User: The target is a putative pre-16S rRNA nuclease from the Bacteroidota/Chlorobiota group: MRLIGLTDKGRLLGLDIGAKRCGLAWTDRMQMIPSVVGTYSQQGLKAKLLEHVAEEPPPGIAGFVLGWPLQADGSPSTSMHEVVAFDAWLKKTFPAIPIHHQDEFGSSQEAMQWMVESGIPRGKRAQKGAVDSTAAAVILQRYLQQHG
The starting design is a 65-residue minibinder: NEELKEELKEIYKDIAIVKRVLERYPGRLTPQQIKQAKELLQELQEEHFMLALYIKYVEEEEENQ

Co-folded model of the target and the binder:
Amino acid sequence: MRLIGLTDKGRLLGLDIGAKRCGLAWTDRMQMIPSVVGTYSQQGLKAKLLEHVAEEPPPGIAGFVLGWPLQADGSPSTSMHEVVAFDAWLKKTFPAIPIHHQDEFGSSQEAMQWMVESGIPRGKRAQKGAVDSTAAAVILQRYLQQHG
Amino acid sequence: NEELKEELKEIYKDIAIVKRVLERYPGRLTPQQIKQAKELLQELQEEHFMLALYIKYVEEEEENQ
Repeated sequence: MRLIGLTDKGRLLGLDIGAKRCGLAWTDRMQMIPSVVGTYSQQGLKAKLLEHVAEEPPPGIAGFVLGWPLQADGSPSTSMHEVVAFDAWLKKTFPAIPIHHQDEFGSSQEAMQWMVESGIPRGKRAQKGAVDSTAAAVILQRYLQQHG
Repeated sequence: NEELKEELKEIYKDIAIVKRVLERYPGRLTPQQIKQAKELLQELQEEHFMLALYIKYVEEEEENQ
């Protein structure tokens, strides 16, 4: 007898795109808990996304949650340009996977606050990419709260 | 220069990932995804080559001082 009600929604992947470093987070397959995956260059992130999409068992990756600077300061930010370019690459490469744009305002500050409140030592919080990967998890948490 | 060598190692790891994806999962990828993976591989290989050349140049300049 197969268990009915074991609903696998598939993982969401949270993306915090920066000019030099990008954060990656994901949910569990039930889409309840965001967790940090890692930090990469933009090209390294593309490599990881290709790998994760290819490896994920059915129903596959359910969606991307891409941090979106809705209230950029009006400067021609490298981050805004990089986010728009990355969005285009995702649409081209994974047209069957939905992309959700999530407001990321204050996500880096919130990520640092989370690490402090969780008791993560100062040295680990200062490590390369810690804020970026945690910010990706914050982006996912915001999305889940708004759509859960 | 140790920072540059670490960057080179990261690029090498990324190359290995893309090669593995193309070798192990070709039936799991659409033709468009294969195209994007191959373009990414080429970009990574070019960046690796150029960075390795730059590191060699910097080390040679240091030796000539």
Where do they meet?

Expert: Two binder helices lie against the target's helical stretch from Gln43 to Glu55, and reach the neighboring Glu56 and the patch formed by Lys92, Thr93 and Phe94. All structures and binding effects here, however plausible, are computed rather than measured. Each variant is compared with the reference, the best design so far.

User: Binder Arg20, in the first helix, forms a salt bridge with target Glu51. What's the likely effect of p.Arg20His?

Expert: Likely a large loss in binding. The variant has no reliable modelled placement on the target. Histidine is shorter and mostly uncharged, so it probably cannot replace arginine's pairing with Glu51.

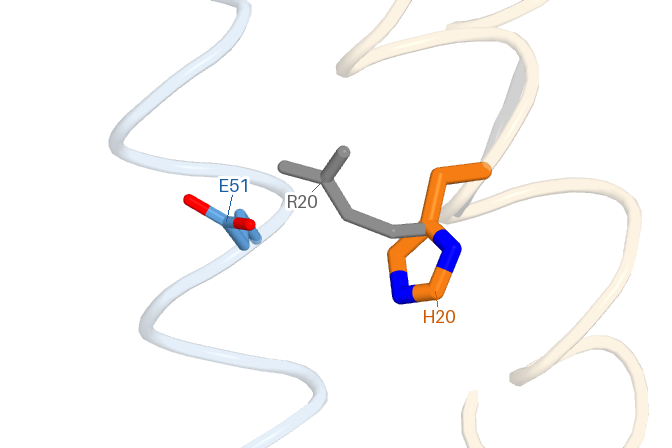
The p.Arg20His change beside target Glu51, with the old side chain gray, the new one orange and target residues blue. Only one of the repeated predictions is pictured each time, with dashes for its possible hydrogen bonds; a bond that most other predictions lack is treated as absent in the text.

User: Binder Gln32, in the second helix, rests against target Lys92. What consequence does p.Gln32Glu have for binding?

Expert: Essentially none is predicted. Glutamate still lies against Lys92 but forms no salt bridge, and binder Gln36 loses touch with that lysine. A nearby opposite charge is apparently not enough.

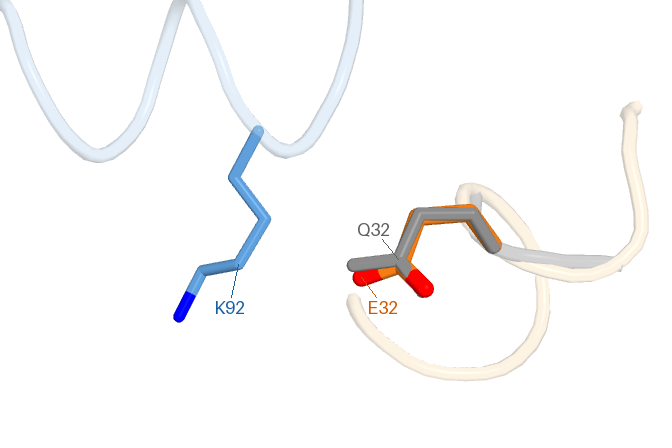
The p.Gln32Glu change with target Lys92.

User: Binder Arg28 ends the first helix, touching target Ala54 and hydrogen-bonding to the backbone of Ala54 and Glu56. Would p.Arg28Lys tighten or loosen the grip?

Expert: Loosen it, in the prediction. Lysine keeps the charge and the Ala54 contact but loses the hydrogen bonds, suggesting that those bonds matter more than positive charge alone.

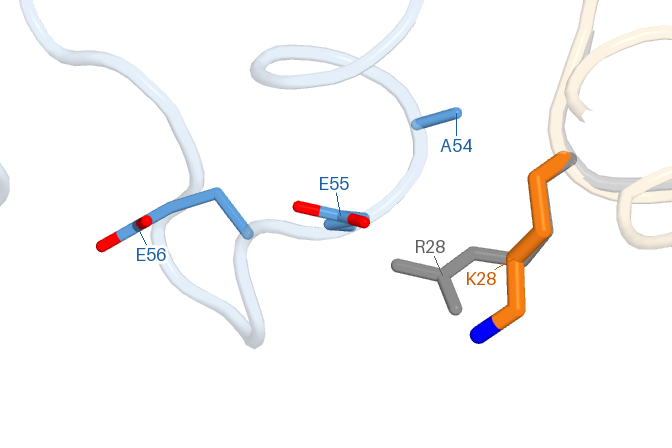
The p.Arg28Lys change near target Ala54, Glu55 and Glu56.

User: Binder Val18, in the first helix, sits against target Ala47. Does binding get worse or better with p.Val18Met?

Expert: Worse, most likely. Methionine keeps Ala47 and also reaches target Leu50, but a long, flexible side chain may fit this spot less well than compact valine.

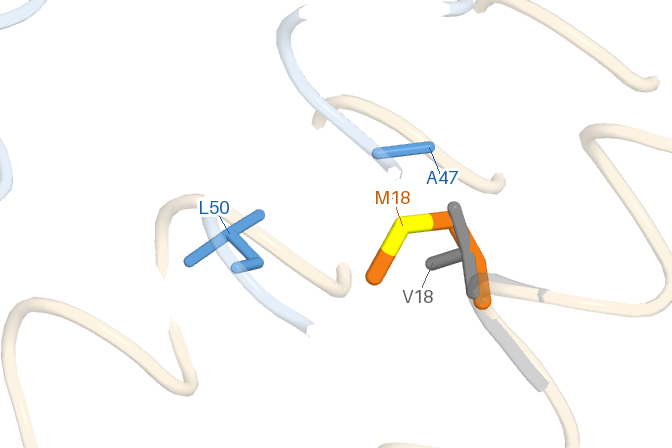
The p.Val18Met change with target Ala47 and Leu50.

User: Binder Glu43, in the second helix, hydrogen-bonds to target Gln43. Briefly: p.Glu43Asp and binding?

Expert: No real effect is expected. The shorter aspartate only grazes target Gln43, so that hydrogen bond seems to contribute little.

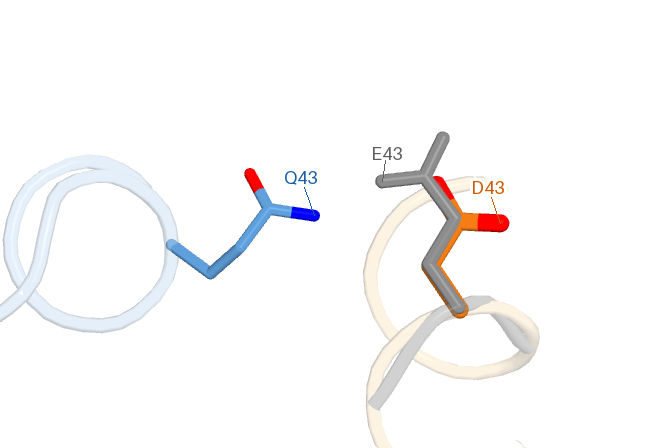
The p.Glu43Asp change with target Gln43.

User: Binder Gln36, in the second helix, hydrogen-bonds to target Trp89 and leans on Lys92 and Thr93. What's the likely effect of p.Gln36Ala?

Expert: Likely a gain in binding, and this variant becomes the reference. Alanine keeps only Thr93, and binder Gln32 also leaves Lys92. The lost contacts don't explain the gain, but alanine favors helices and may sit more easily against the target.

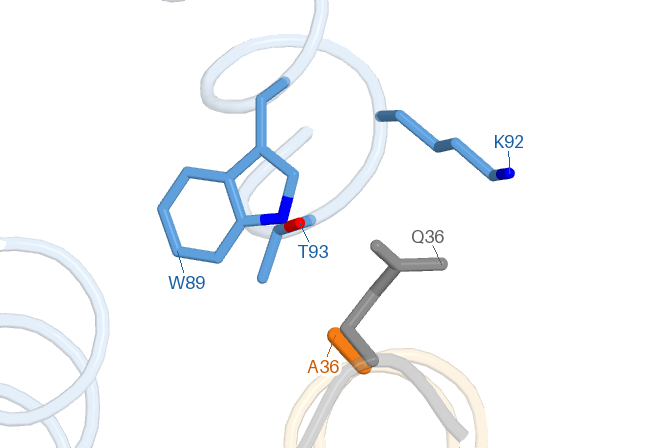
The p.Gln36Ala change with target Trp89, Lys92 and Thr93.

User: Binder Glu10, in the first helix, has a salt bridge to target Arg21. What does p.Glu10Asp do to binding?

Expert: It leaves predicted binding about the same. Aspartate makes no lasting contact with the target, so this peripheral salt bridge appears dispensable.

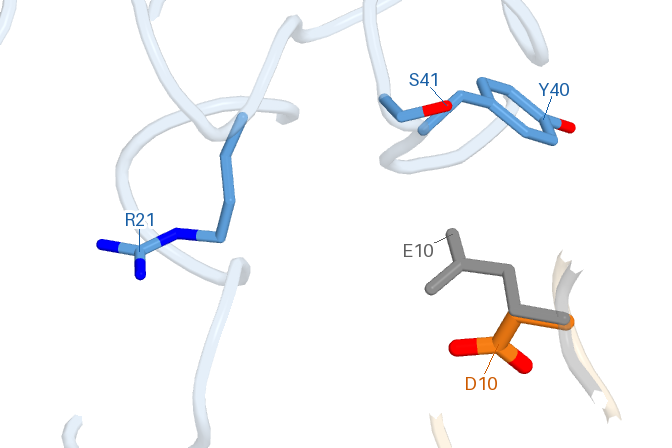
The p.Glu10Asp change near target Arg21, Tyr40 and Ser41.

User: One turn along, binder Asp14 lies against target Gly44. Would p.Asp14Ser tighten or loosen the grip?

Expert: It is predicted to tighten it, so Ser14 joins Ala36 in the reference. Serine only brushes target Gly44 and Ala47. Glycine leaves the target's backbone exposed, and a small, neutral residue may be easier to accommodate there than a charged one.

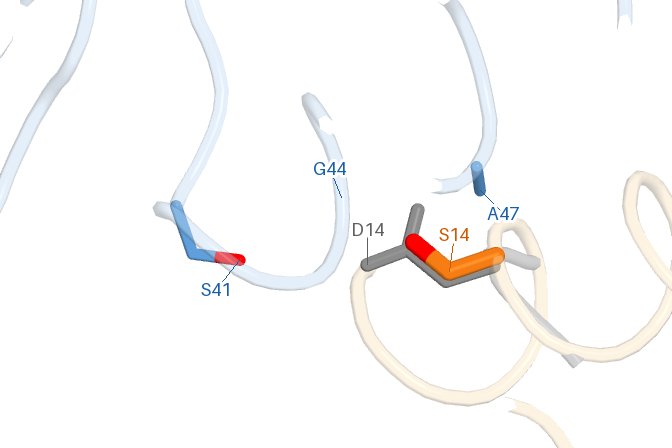
The p.Asp14Ser change near target Ser41, Gly44 and Ala47.

User: Binder Glu46, in the second helix, has no stable contact with the target. Is binding worse or better with p.Glu46Thr?

Expert: Worse, most likely. Threonine makes no stable contact either, so the interface offers no explanation. Its branching close to the backbone may make the helix less stable.

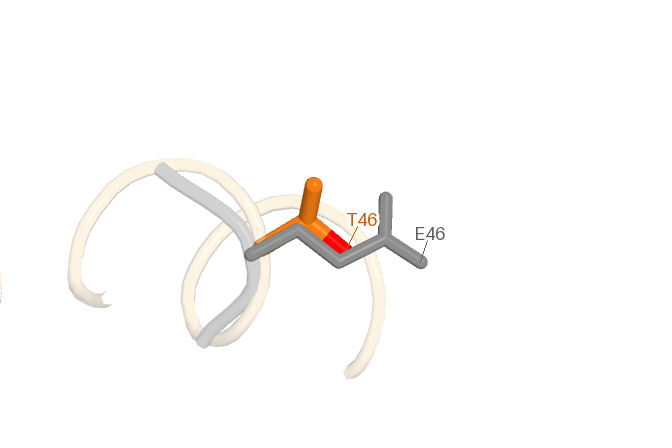
The p.Glu46Thr change, with no target residue close enough to draw.

User: Next door, binder Glu47 just grazes target Gln43. Briefly: p.Glu47Asn and binding?

Expert: No appreciable effect is predicted. Asparagine hydrogen-bonds to Gln43, and binder Leu44 comes against it too. Such a bond may merely replace one with water.

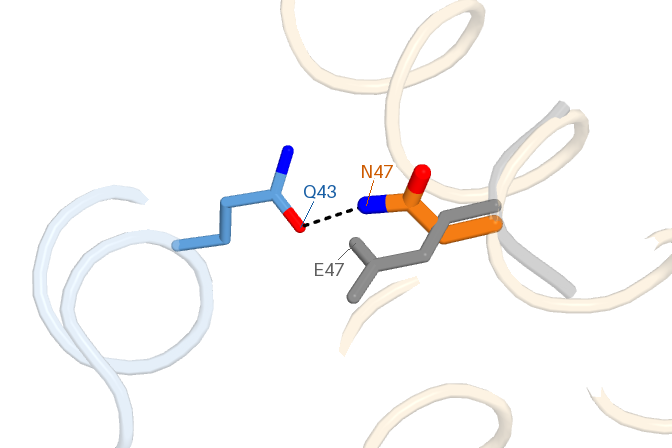
The p.Glu47Asn change with target Gln43.

User: Binder Gln42, also in the second helix, makes no lasting target contact. What's the likely effect of p.Gln42Ala?

Expert: Likely no real difference. Alanine stays clear of the target as well, and both residues suit a helix.

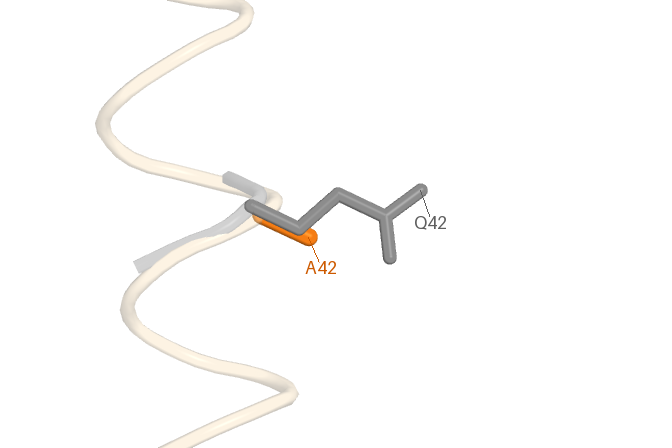
The p.Gln42Ala change, with no target residue within drawing range.

User: Binder Val21, in the first helix, presses on target Glu51. What consequence does p.Val21Ala have?

Expert: Predicted binding becomes weaker. Alanine still touches Glu51, and binder Leu44 gains contact with target Gln43, but a lone methyl group probably fills the space too poorly.

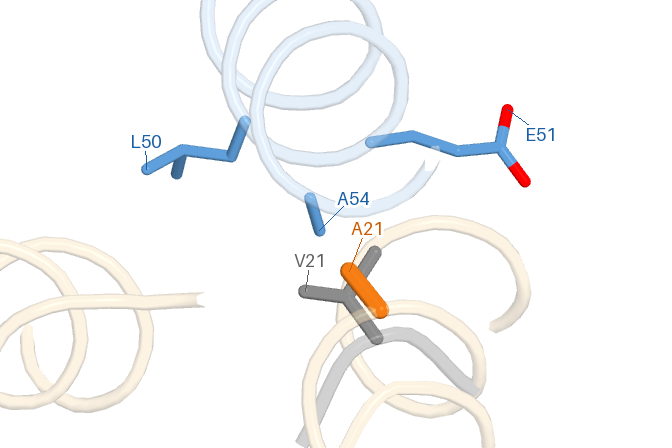
The p.Val21Ala change near target Leu50, Glu51 and Ala54.

User: Binder Gln33, in the second helix, lies on target Thr93 and Phe94 and hydrogen-bonds to the Thr93 backbone. Would p.Gln33Leu tighten or loosen the grip?

Expert: Neither, likely. Leucine gives up Thr93 and settles against target Leu50 and Phe94. Elsewhere, binder Glu10 gains a hydrogen bond to the backbone of target Ser41, while binder Leu29 leaves target Ala54. The new hydrophobic packing may roughly offset what is lost.

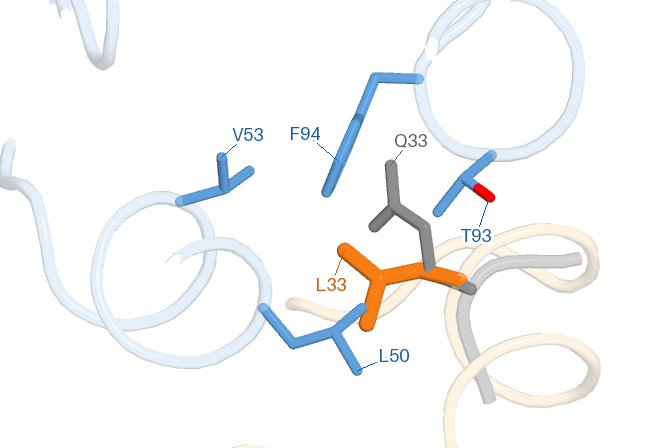
The p.Gln33Leu change with target Leu50, Val53, Thr93 and Phe94.

User: Binder Gln45, in the second helix, has no persistent contact with the target. Does binding get worse or better with p.Gln45Glu?

Expert: Better, most likely, and the reference now carries Glu45 along with Ser14 and Ala36. Glutamate has no persistent contact either, so the cause is unclear. It could act through overall charge or helix stability.

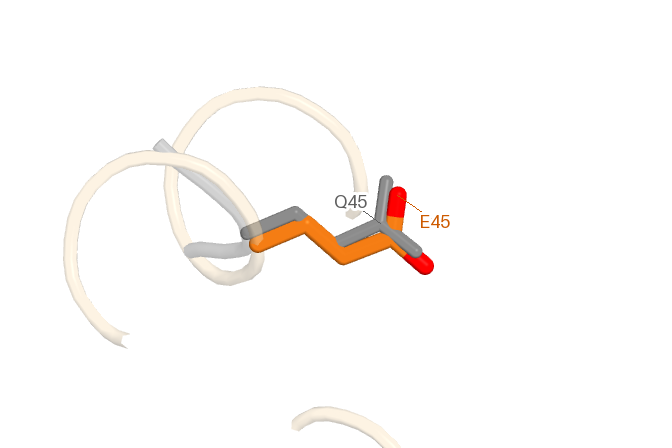
The p.Gln45Glu change, with no target residue near enough to show.

User: Binder Leu40, in the second helix, nestles against target Gln43, Lys46 and Ala47. Briefly: p.Leu40Phe and binding?

Expert: It is predicted to impair it severely. Phenylalanine keeps those neighbors and adds target Leu50. Binder Ala37, Glu39 and Leu44 also gain contacts, with target Leu50, Lys92 (a salt bridge) and Gln43 respectively. However, binder Gln33 loses its hydrogen bond and packing with target Thr93, and binder Glu43 loses its bond to target Gln43. The bulky ring probably forces the helix into a poorer position.

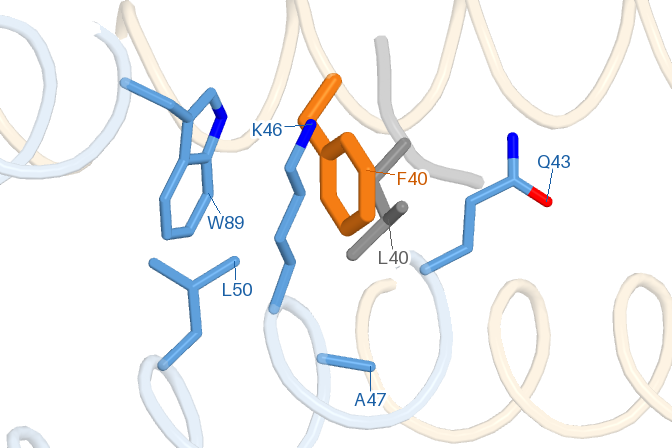
The p.Leu40Phe change among target Gln43, Lys46, Ala47, Leu50 and Trp89.

User: Back to binder Val21, against target Glu51. What's the likely effect of p.Val21Leu?

Expert: Likely no real shift in binding. Leucine touches both Glu51 and Leu50 of the target, and binder Gln33 also reaches Leu50. In exchange, binder Tyr25 leaves target Ala54, Gln33 loses its bond to the Thr93 backbone, and binder Lys35 nears the like-charged target Lys92. This position seems to need at least valine's bulk, with no net benefit from more.

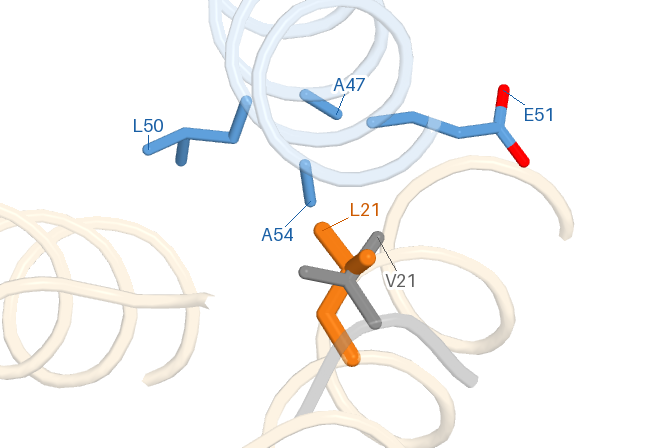
The p.Val21Leu change near target Ala47, Leu50, Glu51 and Ala54.

User: In the current reference, binder Arg28 hydrogen-bonds to the backbone of target Ala54. What consequence does p.Arg28His have?

Expert: Predicted binding is about unchanged. Histidine keeps that bond and rests against Ala54. Since lysine loses the bond and fares worse, hydrogen bonding looks more important here than charge.

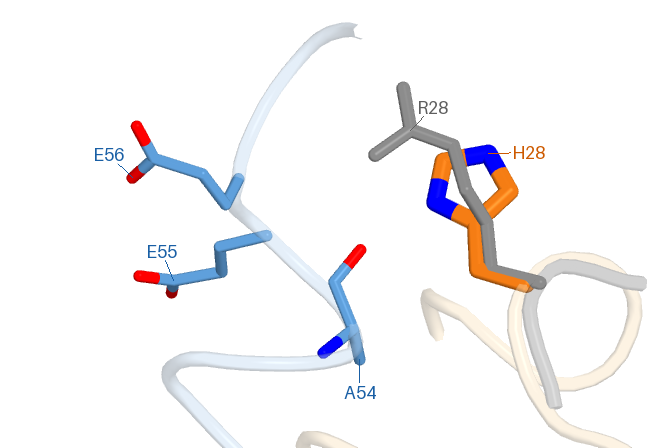
The p.Arg28His change near target Ala54, Glu55 and Glu56.

User: Binder Ser14 lightly touches target Gly44 and Ala47. Would p.Ser14Gln tighten or loosen the grip?

Expert: It is expected to loosen it. Glutamine presses on Gly44, as aspartate does in the starting design. Binder Glu3 gains a salt bridge to target Lys128 and binder Leu44 meets target Gln43, without making up the loss. Neutral glutamine and charged aspartate both trail serine, which points to size as the issue.

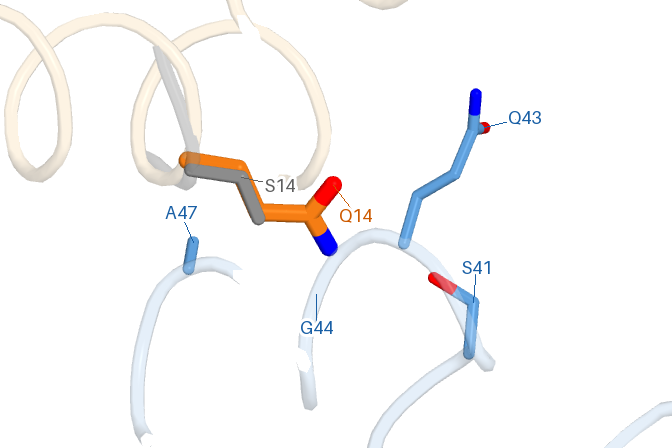
The p.Ser14Gln change near target Ser41, Gln43, Gly44 and Ala47.

User: Binder Ala37, in the second helix, makes only glancing contact with target Leu50. Is binding worse or better with p.Ala37Val?

Expert: Worse, most likely. Valine packs against Leu50, while binder Ile17 gains target Lys48 and binder Leu44 gains target Gln43. These contacts don't account for the loss; valine may crowd the site or suit the helix less well than alanine.

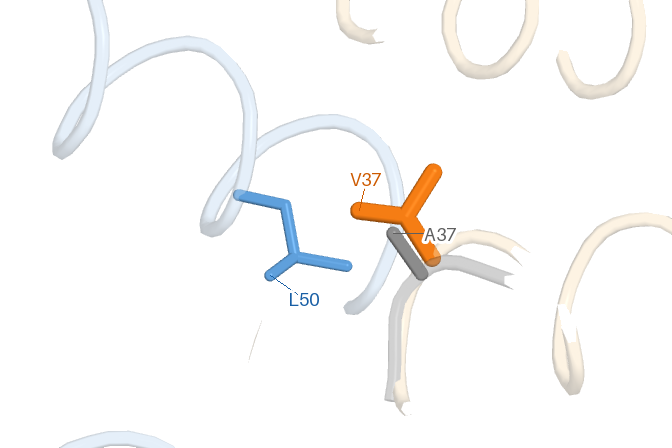
The p.Ala37Val change with target Leu50.

User: Which design comes out best overall?

Expert: The one with p.Asp14Ser + p.Gln36Ala + p.Gln45Glu, predicted to bind far better than the start. Its sequence is: NEELKEELKEIYKSIAIVKRVLERYPGRLTPQQIKAAKELLQELEEEHFMLALYIKYVEEEEENQ

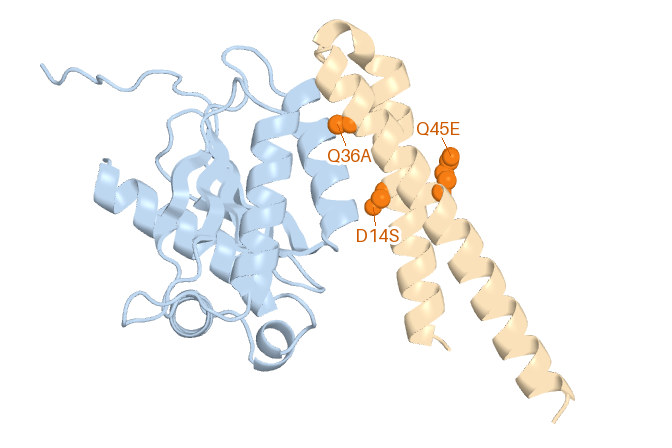
The whole final complex, with the target pale blue, the binder pale orange and the side chains that differ from the start as orange spheres.

User: So what does this target want from a binder?

Expert: The predictions favor a close fit along the target helix, with arginine at binder position 20 pairing with target Glu51. Around it are medium-sized hydrophobic binder residues: Val18 on target Ala47, valine or leucine at 21 on Glu51, and Leu40 on Gln43, Lys46 and Ala47. Binder Ile17, Tyr25 and Leu29 add packing, though no variant tests them.

Binder position 28 favors a hydrogen bond to the target's Ala54 backbone, from arginine or histidine, and position 33 accepts glutamine or leucine against target Phe94. Small residues do best at binder positions 14, 36 and 37, facing target Gly44, Thr93 and Leu50 respectively. Away from the interface, glutamate is favored at 45 and 46, for uncertain reasons.

The predictions argue against histidine at binder position 20, lysine at 28, alanine at 21, and added bulk at 14, 18, 37 and especially 40. Every variant that adds packing on target Leu50 is neutral or worse, and the peripheral polar contacts of binder positions 10, 43 and 47 make little difference. Modelled binding here seems to depend more on fit than on adding contacts.